Target sequence, a bacterial aspartyl protease: MGRVVTEATIENLKDLWDAERGMLPPEKVRRITVPDALVDTGATLLSLPTRLIRQLGLSPRRTRKVISSTGVAEATVYEAVRLTIQDRDCTTDVMEVPDDVPVLIGQLPLENLDLVVDLRARRLTGNPAHGGEQVFELY

Starting sequence, a 72-residue minibinder: SELERKAAILRRMKRVAEAAGERNFFGELLFLEKMAQRLMRNPGASARRRRDFRRQFRSKARSFRREHIENQ

Structure prediction before any mutation:
């Protein structure tokens, strides 16, 4: 199975709204464009290395404990960002990864953007519009 | 309409998030409210854009219920 990569743009959500309110110049919105974010359906969240989290100015939301054979390890989840792939955008939480790990596009961001992996083409494509989703509406 | 109803729900959730000091979650809800407003202004918007809104709305509504209702 070959690697599936995609361009992804990630923006500080609080900065975006400050800019809209005239409280921050639009060019000061913290944003990055990653040309080769790795699609990883084994991951749940959008994962960013620590240096990009710092560059985006994100604050931690919570720490998750992971139990391993050597003891308890921690993984930190950061506040939500705006994520854009193929002109589709959403807001999604961020999981921290070490600086030697690439940006990972996990299942939740793919689901939020209605993107699926096309294994034949080794690329992300739009989800075919068939098969109903259960709609749970808060009215 | 569905969009108007969901936009009203988003505004109520924003008030709760603001009162709780959840500035980032407030931003997520505002993102969705603006998406709904754009869809209402453009009734010819693609079915994909409407599906994207509904999916993201469900995700954030579930997060809101978990954090502010089901934790009672």
């Amino acid at each position: 199975m070959g690697r599936v990569v995609t361009e992804a743009t990630i923006e500080n959500l609080k900065d975006l709204w400050d800019a809209e309110r005239g409280m921050l110049p639009p060019e000061k919105v913290r944003r990055i464009t990653v040309p080769d974010a790795l699609v990883d359906t084994g991951a749940t969240l959008l994962s960013l290395p620590t240096r990009l989290i710092r560059q985006l100015g994100l604050s931690p939301r919570r720490t998750r404990k992971v139990i391993s054979s050597t003891g308890v390890a921690e993984a930190t989840v950061y506040e939500a960002v705006r994520l854009t792939i193929q002109d589709r955008d959403c807001t999604t939480d961020v999981m921290e990864v070490p600086d030697d790990v690439p940006v990972l596009i996990g299942q939740l961001p793919l689901e939020n953007l209605d993107l699926v992996v096309d294994l034949r083409a080794r690329r992300l494509t739009g989800n075919p519009a068939h098969g109903g989703e259960q709609v749970f509406e808060l009215y | 309409s569905e969009l108007e109803r969901k936009a009203a729900i988003l505004r109520r959730m924003k008030r709760v998030a603001e009162a709780a000091g959840e500035r980032n979650f407030f931003g997520e809800l505002l993102f969705l409210e603006k998406m709904a407003q754009r869809l209402m202004r453009n009734p010819g918007a693609s079915a994909r854009r409407r599906r994207d809104f509904r999916r993201q709305f469900r995700s954030k509504a579930r997060s809101f219920r978990r954090e502010h209702i089901e934790n009672q």

The site centres on a target strand running from Arg88 to Thr92, flanked by acidic loop residues and a helix bearing Trp17 and Glu20. From the binder's helix 2, Asn24, Glu28 and Phe31 cover the strand and the loop around target Ala80, while Leu30 and Lys34 face the target helix. From helix 3, Gln56 and Lys60 hydrogen-bond to the strand backbone, and Arg51 and Arg55 form salt bridges with target Asp114.

Structures and binding changes alike come from computational prediction, not from lab measurement. Each mutant is built on and compared with the template, the best design so far.

## Mutant 1: positions 27 and 60

Predicted binding change for glycine 27 to leucine with lysine 60 to arginine: essentially none. Gly27 only grazes target Leu13 and Trp17, whereas leucine rests against both and against Lys14. Arg60 keeps the hydrogen bond to the backbone of target Thr91 and adds one to its side chain. However, binder Phe31 leaves the strand for target Leu13 and Leu16, which may cancel these additions. The starting design remains the template.

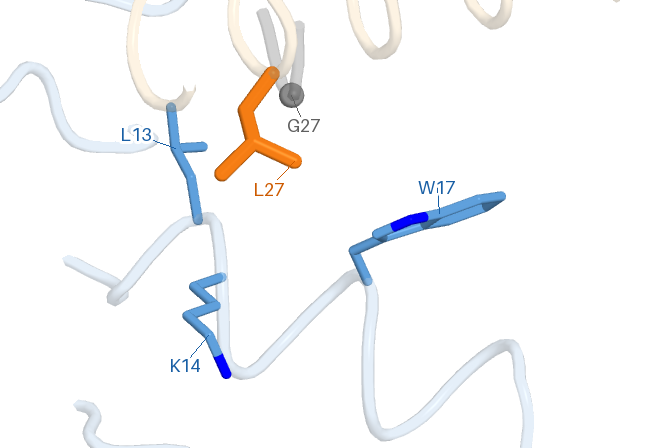
Glycine 27 to leucine, with the old residue in gray, the new side chain in orange and target Leu13, Lys14 and Trp17 in blue. Each close-up shows one of several predicted models, with close polar atoms joined by dashes; only those that persist from model to model count as bonds in the text.

## Mutant 2: position 28

For glutamate 28 to leucine, predicted binding is greatly weakened relative to the template. Glu28 lies against target Ala80 and Thr91 and hydrogen-bonds to the latter. The mutant cannot be placed reliably on the target. Leucine removes a negative charge near target Asp93, but losing a polar tip probably costs much more. Glutamate stays.

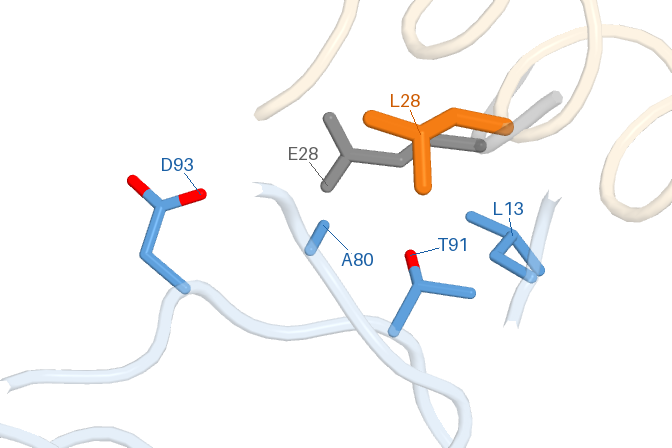
Glutamate 28 to leucine, with target Leu13, Ala80, Thr91 and Asp93.

## Mutant 3: position 52

Aspartate 52 to glutamine is flagged as a predicted affinity gain. Asp52, on helix 3, holds its negative charge close to target Asp114. Neutral, longer glutamine hydrogen-bonds to the backbone of target Asn112 and touches Leu113, while binder Arg51 gains a hydrogen bond to target His130. Relief of repulsion and a better polar fit are both plausible causes. This mutant becomes the template.

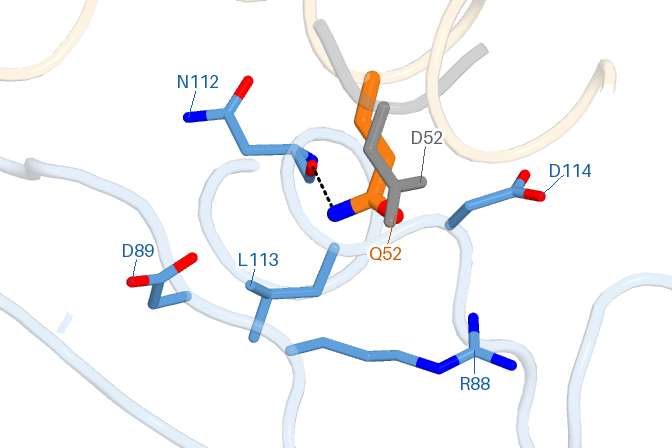
Aspartate 52 to glutamine, with target Arg88, Asn112, Leu113 and Asp114.

## Mutant 4: positions 52 and 54

Predicted binding change for glutamine 52 to leucine with arginine 54 to glutamine: a decrease. Leu52 contacts target Arg88, Leu113 and Asp114 but cannot hydrogen-bond to Asn112. Gln54 gives up the arginine's salt bridge with target Glu137 and finds no lasting partner. Either loss could be responsible, and neither substitution is kept.

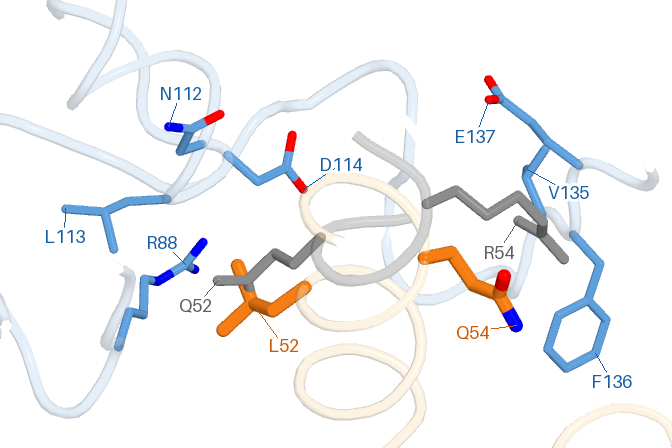
Glutamine 52 to leucine and arginine 54 to glutamine, with target Arg88, Asn112, Leu113, Asp114 and Glu137.

## Mutant 5: positions 26 and 48

For phenylalanine 26 to aspartate with arginine 48 to lysine, computed binding is much weaker than the template's. Phe26 has no stable target contact, and Arg48 lies against target Asp114 and the similarly charged Arg88. The mutant yields no dependable complex, so contacts do not explain the result. Losing an aromatic ring might disturb the binder's own packing, but the two effects cannot be separated. Both substitutions are dropped.

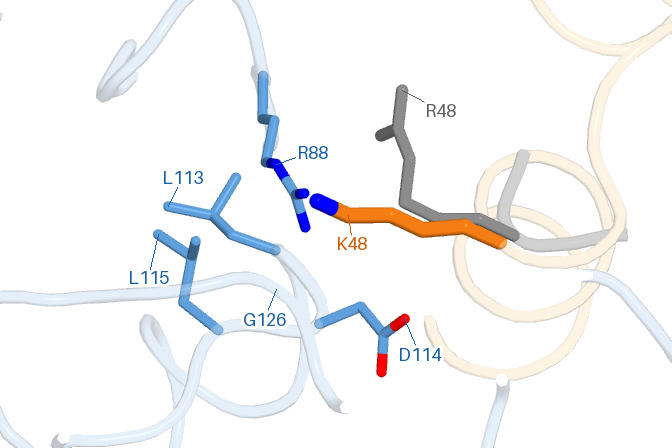
Arginine 48 to lysine, with the mutant laid onto the template's pose beside target Arg88, Leu113 and Asp114.

## Mutant 6: position 24

Asparagine 24 to histidine is flagged as a predicted affinity loss. Asn24 hydrogen-bonds to target Arg61 and the Ala80 backbone, and nestles against Glu79 and Ala80. Histidine merely touches Arg61, and binder Arg23 loses its packing against target Lys14. The ring apparently cannot reproduce the small amide's hydrogen-bond geometry. Asparagine stays.

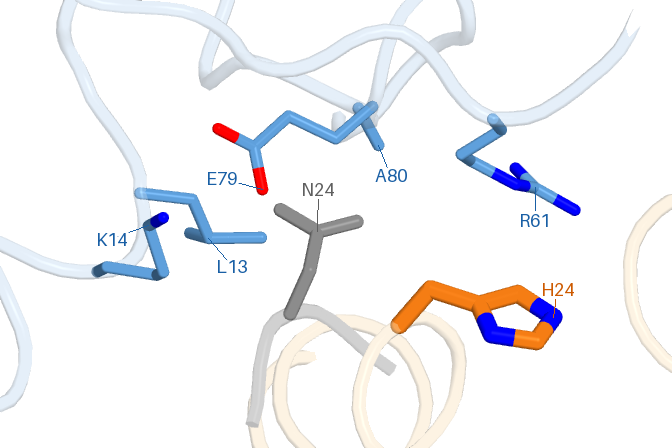
Asparagine 24 to histidine, with target Arg61, Glu79 and Ala80.

## Mutant 7: positions 30 and 67

Predicted binding change for leucine 30 to isoleucine with glutamate 67 to phenylalanine: a decrease. Isoleucine still meets target Trp17, but Phe67, on helix 3, forfeits the salt bridge with target Arg61. Binder Arg23 also loses its bridge with target Asp18. These losses may outweigh new hydrogen bonds from binder Glu28 and Gln56, though neither substitution is tested alone. The template stands.

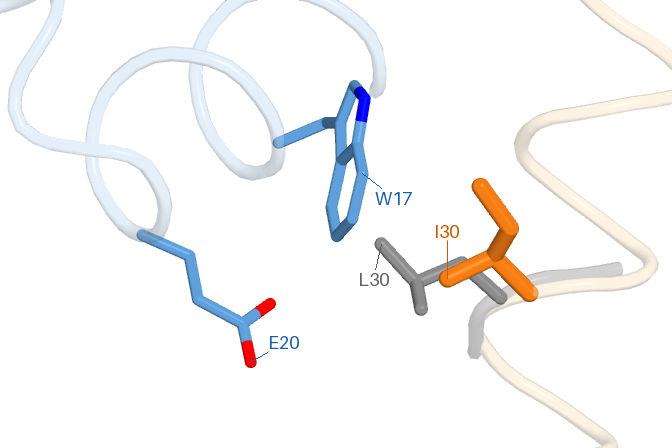
Leucine 30 to isoleucine, with target Trp17 and Glu20.

## Mutant 8: positions 24 and 34

For asparagine 24 to histidine with lysine 34 to arginine, modelled binding is sharply weakened relative to the template. No trustworthy bound arrangement emerges. Histidine alone already loses the hydrogen bonds to target Arg61 and Ala80, while arginine could in principle preserve the lysine's salt bridge with target Glu20. The contacts do not show why the pair fares so poorly. Neither is kept.

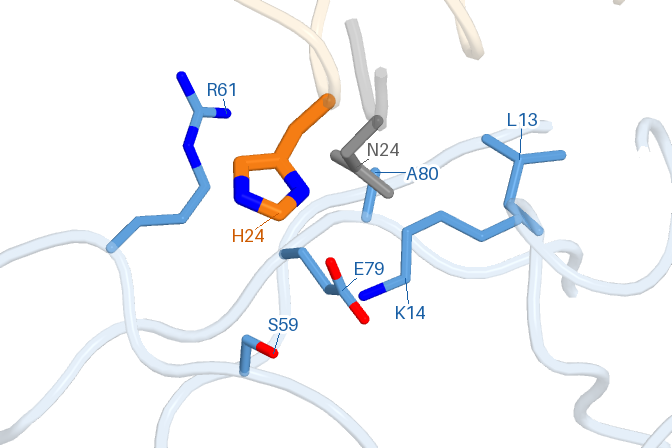
Asparagine 24 to histidine, with target Ser59, Arg61, Glu79 and Ala80.

## Mutant 9: position 24

Asparagine 24 to leucine is flagged as a large predicted affinity loss. Leucine is close to asparagine in size, but its side chain cannot hydrogen-bond to target Arg61 or Ala80, and the binder's placement becomes uncertain. This suggests that filling the space is not enough here. Asparagine is retained.

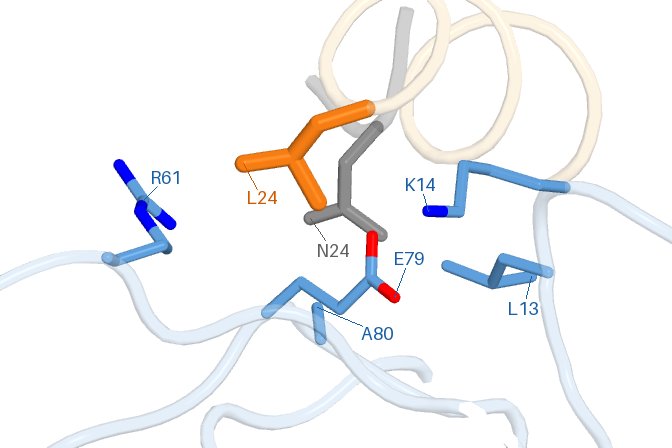
Asparagine 24 to leucine, with target Arg61, Glu79 and Ala80.

## Mutant 10: position 24

Predicted binding change for asparagine 24 to arginine: a large decrease. There is no reliable complex to inspect. Arginine can donate hydrogen bonds, but it is much longer and would bring positive charge toward target Arg61. Together with histidine and leucine, it points to a need for a compact polar group. The template is unchanged.

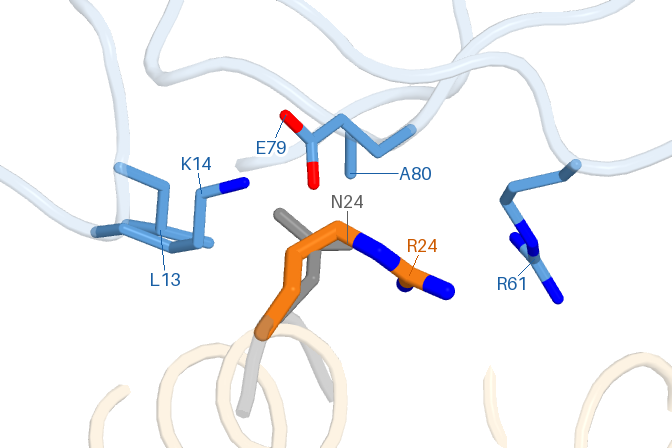
Asparagine 24 to arginine, with target Lys14, Arg61, Glu79 and Ala80.

## Mutant 11: position 52

For glutamine 52 to phenylalanine, predicted binding falls far below the template's. The mutant has no well-defined position on the target. A rigid ring cannot replace the hydrogen bond to the backbone of target Asn112 and may be too bulky beside Leu113. Glutamine stays.

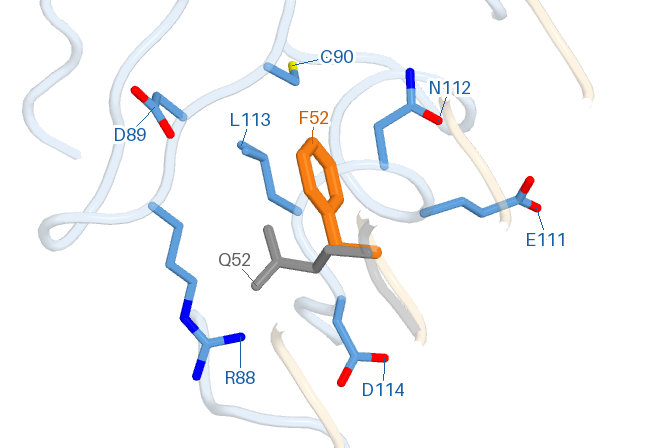
Glutamine 52 to phenylalanine, with the mutant laid onto the template's pose beside target Arg88, Asn112, Leu113 and Asp114.

## Mutant 12: position 28

Glutamate 28 to histidine is flagged as a predicted affinity gain. In the template, Glu28 touches target Leu13 and Ala80 and sits near the like charge of Asp93. Histidine fits against target Ala80, Thr91 and Thr92 and hydrogen-bonds to both Thr91 and Asp93. Binder Asn24 also gains a bond to that aspartate, and Gln56 one to the backbone of target Asp89, although binder Arg23 loses its bridge with target Asp18. Turning a repelling neighbour into a partner is the likely benefit. This mutant becomes the template, carrying His28 and Gln52.

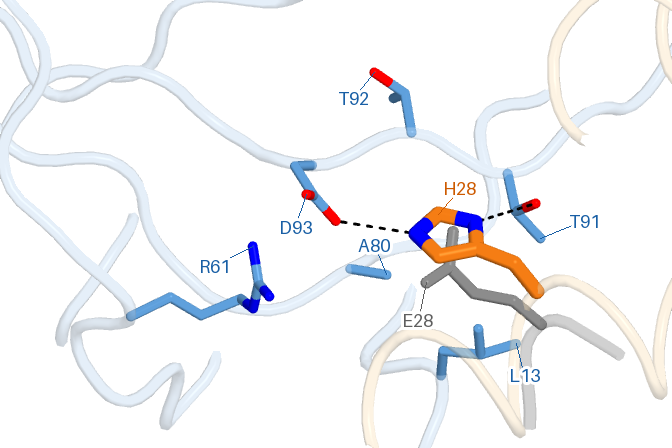
Glutamate 28 to histidine, with target Ala80, Thr91, Thr92 and Asp93.

## Mutant 13: position 52

Predicted binding change for glutamine 52 to tyrosine: a large decrease. In this template Gln52 lies against target Arg88 and Leu113, without its earlier hydrogen bond. Tyrosine, like phenylalanine, leaves the complex unresolved despite its hydroxyl, so aromatic bulk is the probable shared problem. The substitution is dropped.

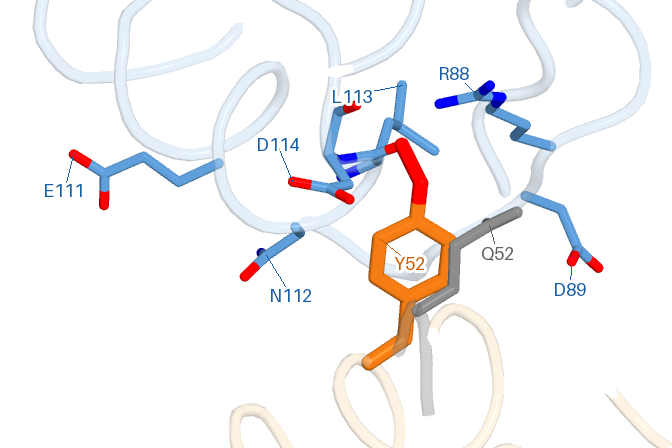
Glutamine 52 to tyrosine, with target Arg88, Asn112, Leu113 and Asp114.

## Mutant 14: position 28

For histidine 28 to glutamine, computed binding is about unchanged relative to the template. Glutamine keeps the packing against target Ala80 and Thr91 and the hydrogen bond to Asp93, but loses the bond to Thr91 and the contact with Thr92. Binder Phe31 shifts from the strand to target Leu13 and Leu16. A ring seems dispensable as long as a polar group reaches the aspartate. His28 stays.

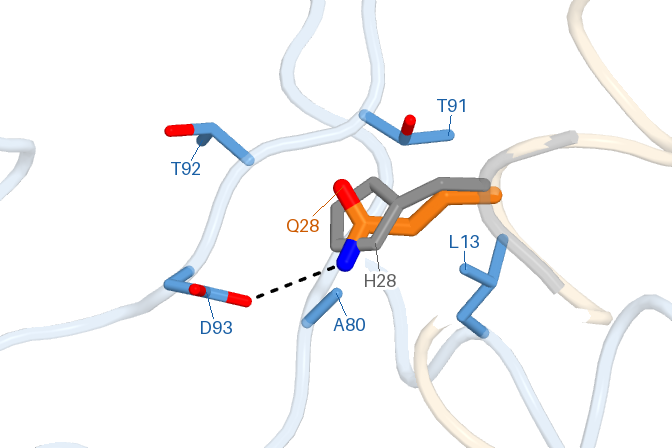
Histidine 28 to glutamine, with target Ala80, Thr91, Thr92 and Asp93.

## Mutant 15: positions 30 and 35

Leucine 30 to aspartate with methionine 35 to lysine is flagged as a predicted affinity gain. Met35 hardly reaches target Asp89, whereas lysine forms a salt bridge with it and a hydrogen bond to its backbone. Asp30 gives up the contact with target Trp17 and sits near the like charge of Glu20, and binder Gln52 slips off target Leu113. The lysine's contacts look the more favorable, but the gain can only be assigned to the pair. Both substitutions enter the template.

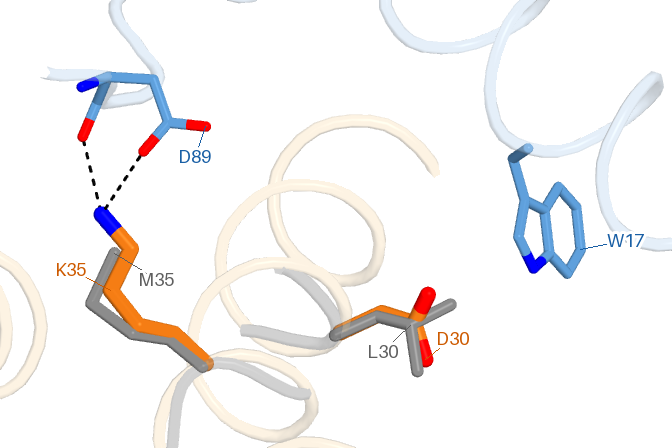
Leucine 30 to aspartate and methionine 35 to lysine, with target Trp17 and Asp89.

## Mutant 16: position 28

Predicted binding change for histidine 28 to asparagine: a large decrease. Asparagine retains only the hydrogen bond to target Thr91, losing the bond to Asp93 and the packing against Ala80, Thr91 and Thr92. Glutamine has the same amide on a chain one carbon longer and is tolerated, so reach probably makes the difference. Histidine is retained.

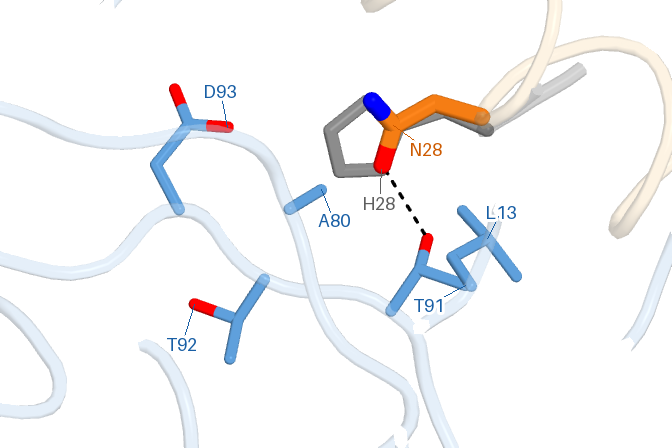
Histidine 28 to asparagine, with target Ala80, Thr91, Thr92 and Asp93.

## Mutant 17: position 34

For lysine 34 to arginine, predicted binding is about level with the template's. Arginine preserves the salt bridge with target Glu20 but not the packing against it, and binder Asp30 is no longer close to that glutamate. Either positive side chain appears to serve in this background, which suggests that Arg34 alone does not account for mutant 8. Lysine stays.

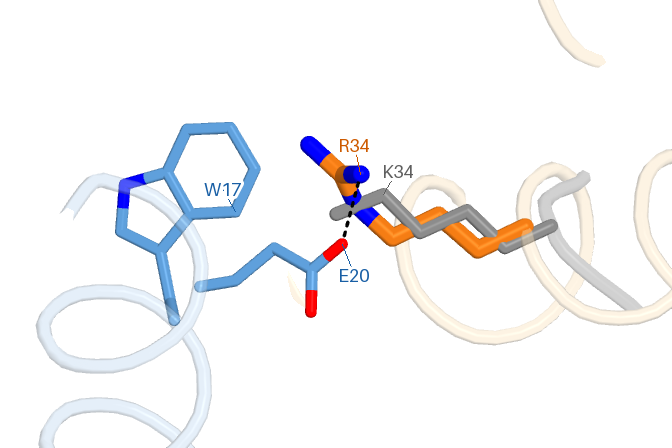
Lysine 34 to arginine, with target Trp17 and Glu20.

## Final design

Mutant 15 ranks highest, with predicted binding far better than the starting design's. It carries glutamate 28 to histidine, leucine 30 to aspartate, methionine 35 to lysine and aspartate 52 to glutamine.

Final sequence: SELERKAAILRRMKRVAEAAGERNFFGHLDFLEKKAQRLMRNPGASARRRRQFRRQFRSKARSFRREHIENQ

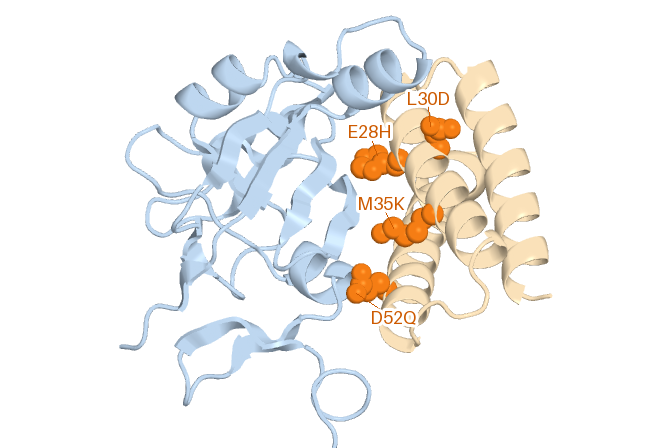
The whole final complex, with the target in pale blue, the binder in pale orange and the side chains that differ from the start as orange spheres.

## What the target wants

On binder helix 2, the predictions favor polar side chains of the appropriate length. Position 24 prefers asparagine, which bonds to target Asp93 and the Ala80 backbone. Position 28 prefers histidine or glutamine, both able to reach Asp93 without repelling it. Position 34 accepts lysine or arginine opposite target Glu20, and Lys35, facing target Asp89, is favored in combination with Asp30. Binder Phe31 supplies packing across the strand.

On helix 3, the predictions favor neutral, flexible glutamine at position 52. Around it, binder Arg49 pairs with target Asp87, Arg51 and Arg55 pair with target Asp114, and Gln56 and Lys60 hydrogen-bond to the strand backbone. These roles rest on modelled contacts, since none of those surrounding residues is varied alone.

The predictions argue against acidic side chains at binder positions 28 and 52, leucine or asparagine at 28, aromatic rings at 52, and histidine, leucine or arginine at 24. Changes to binder Phe26, Arg48, Arg54 and Glu67 also call for caution, although that evidence comes only from paired substitutions.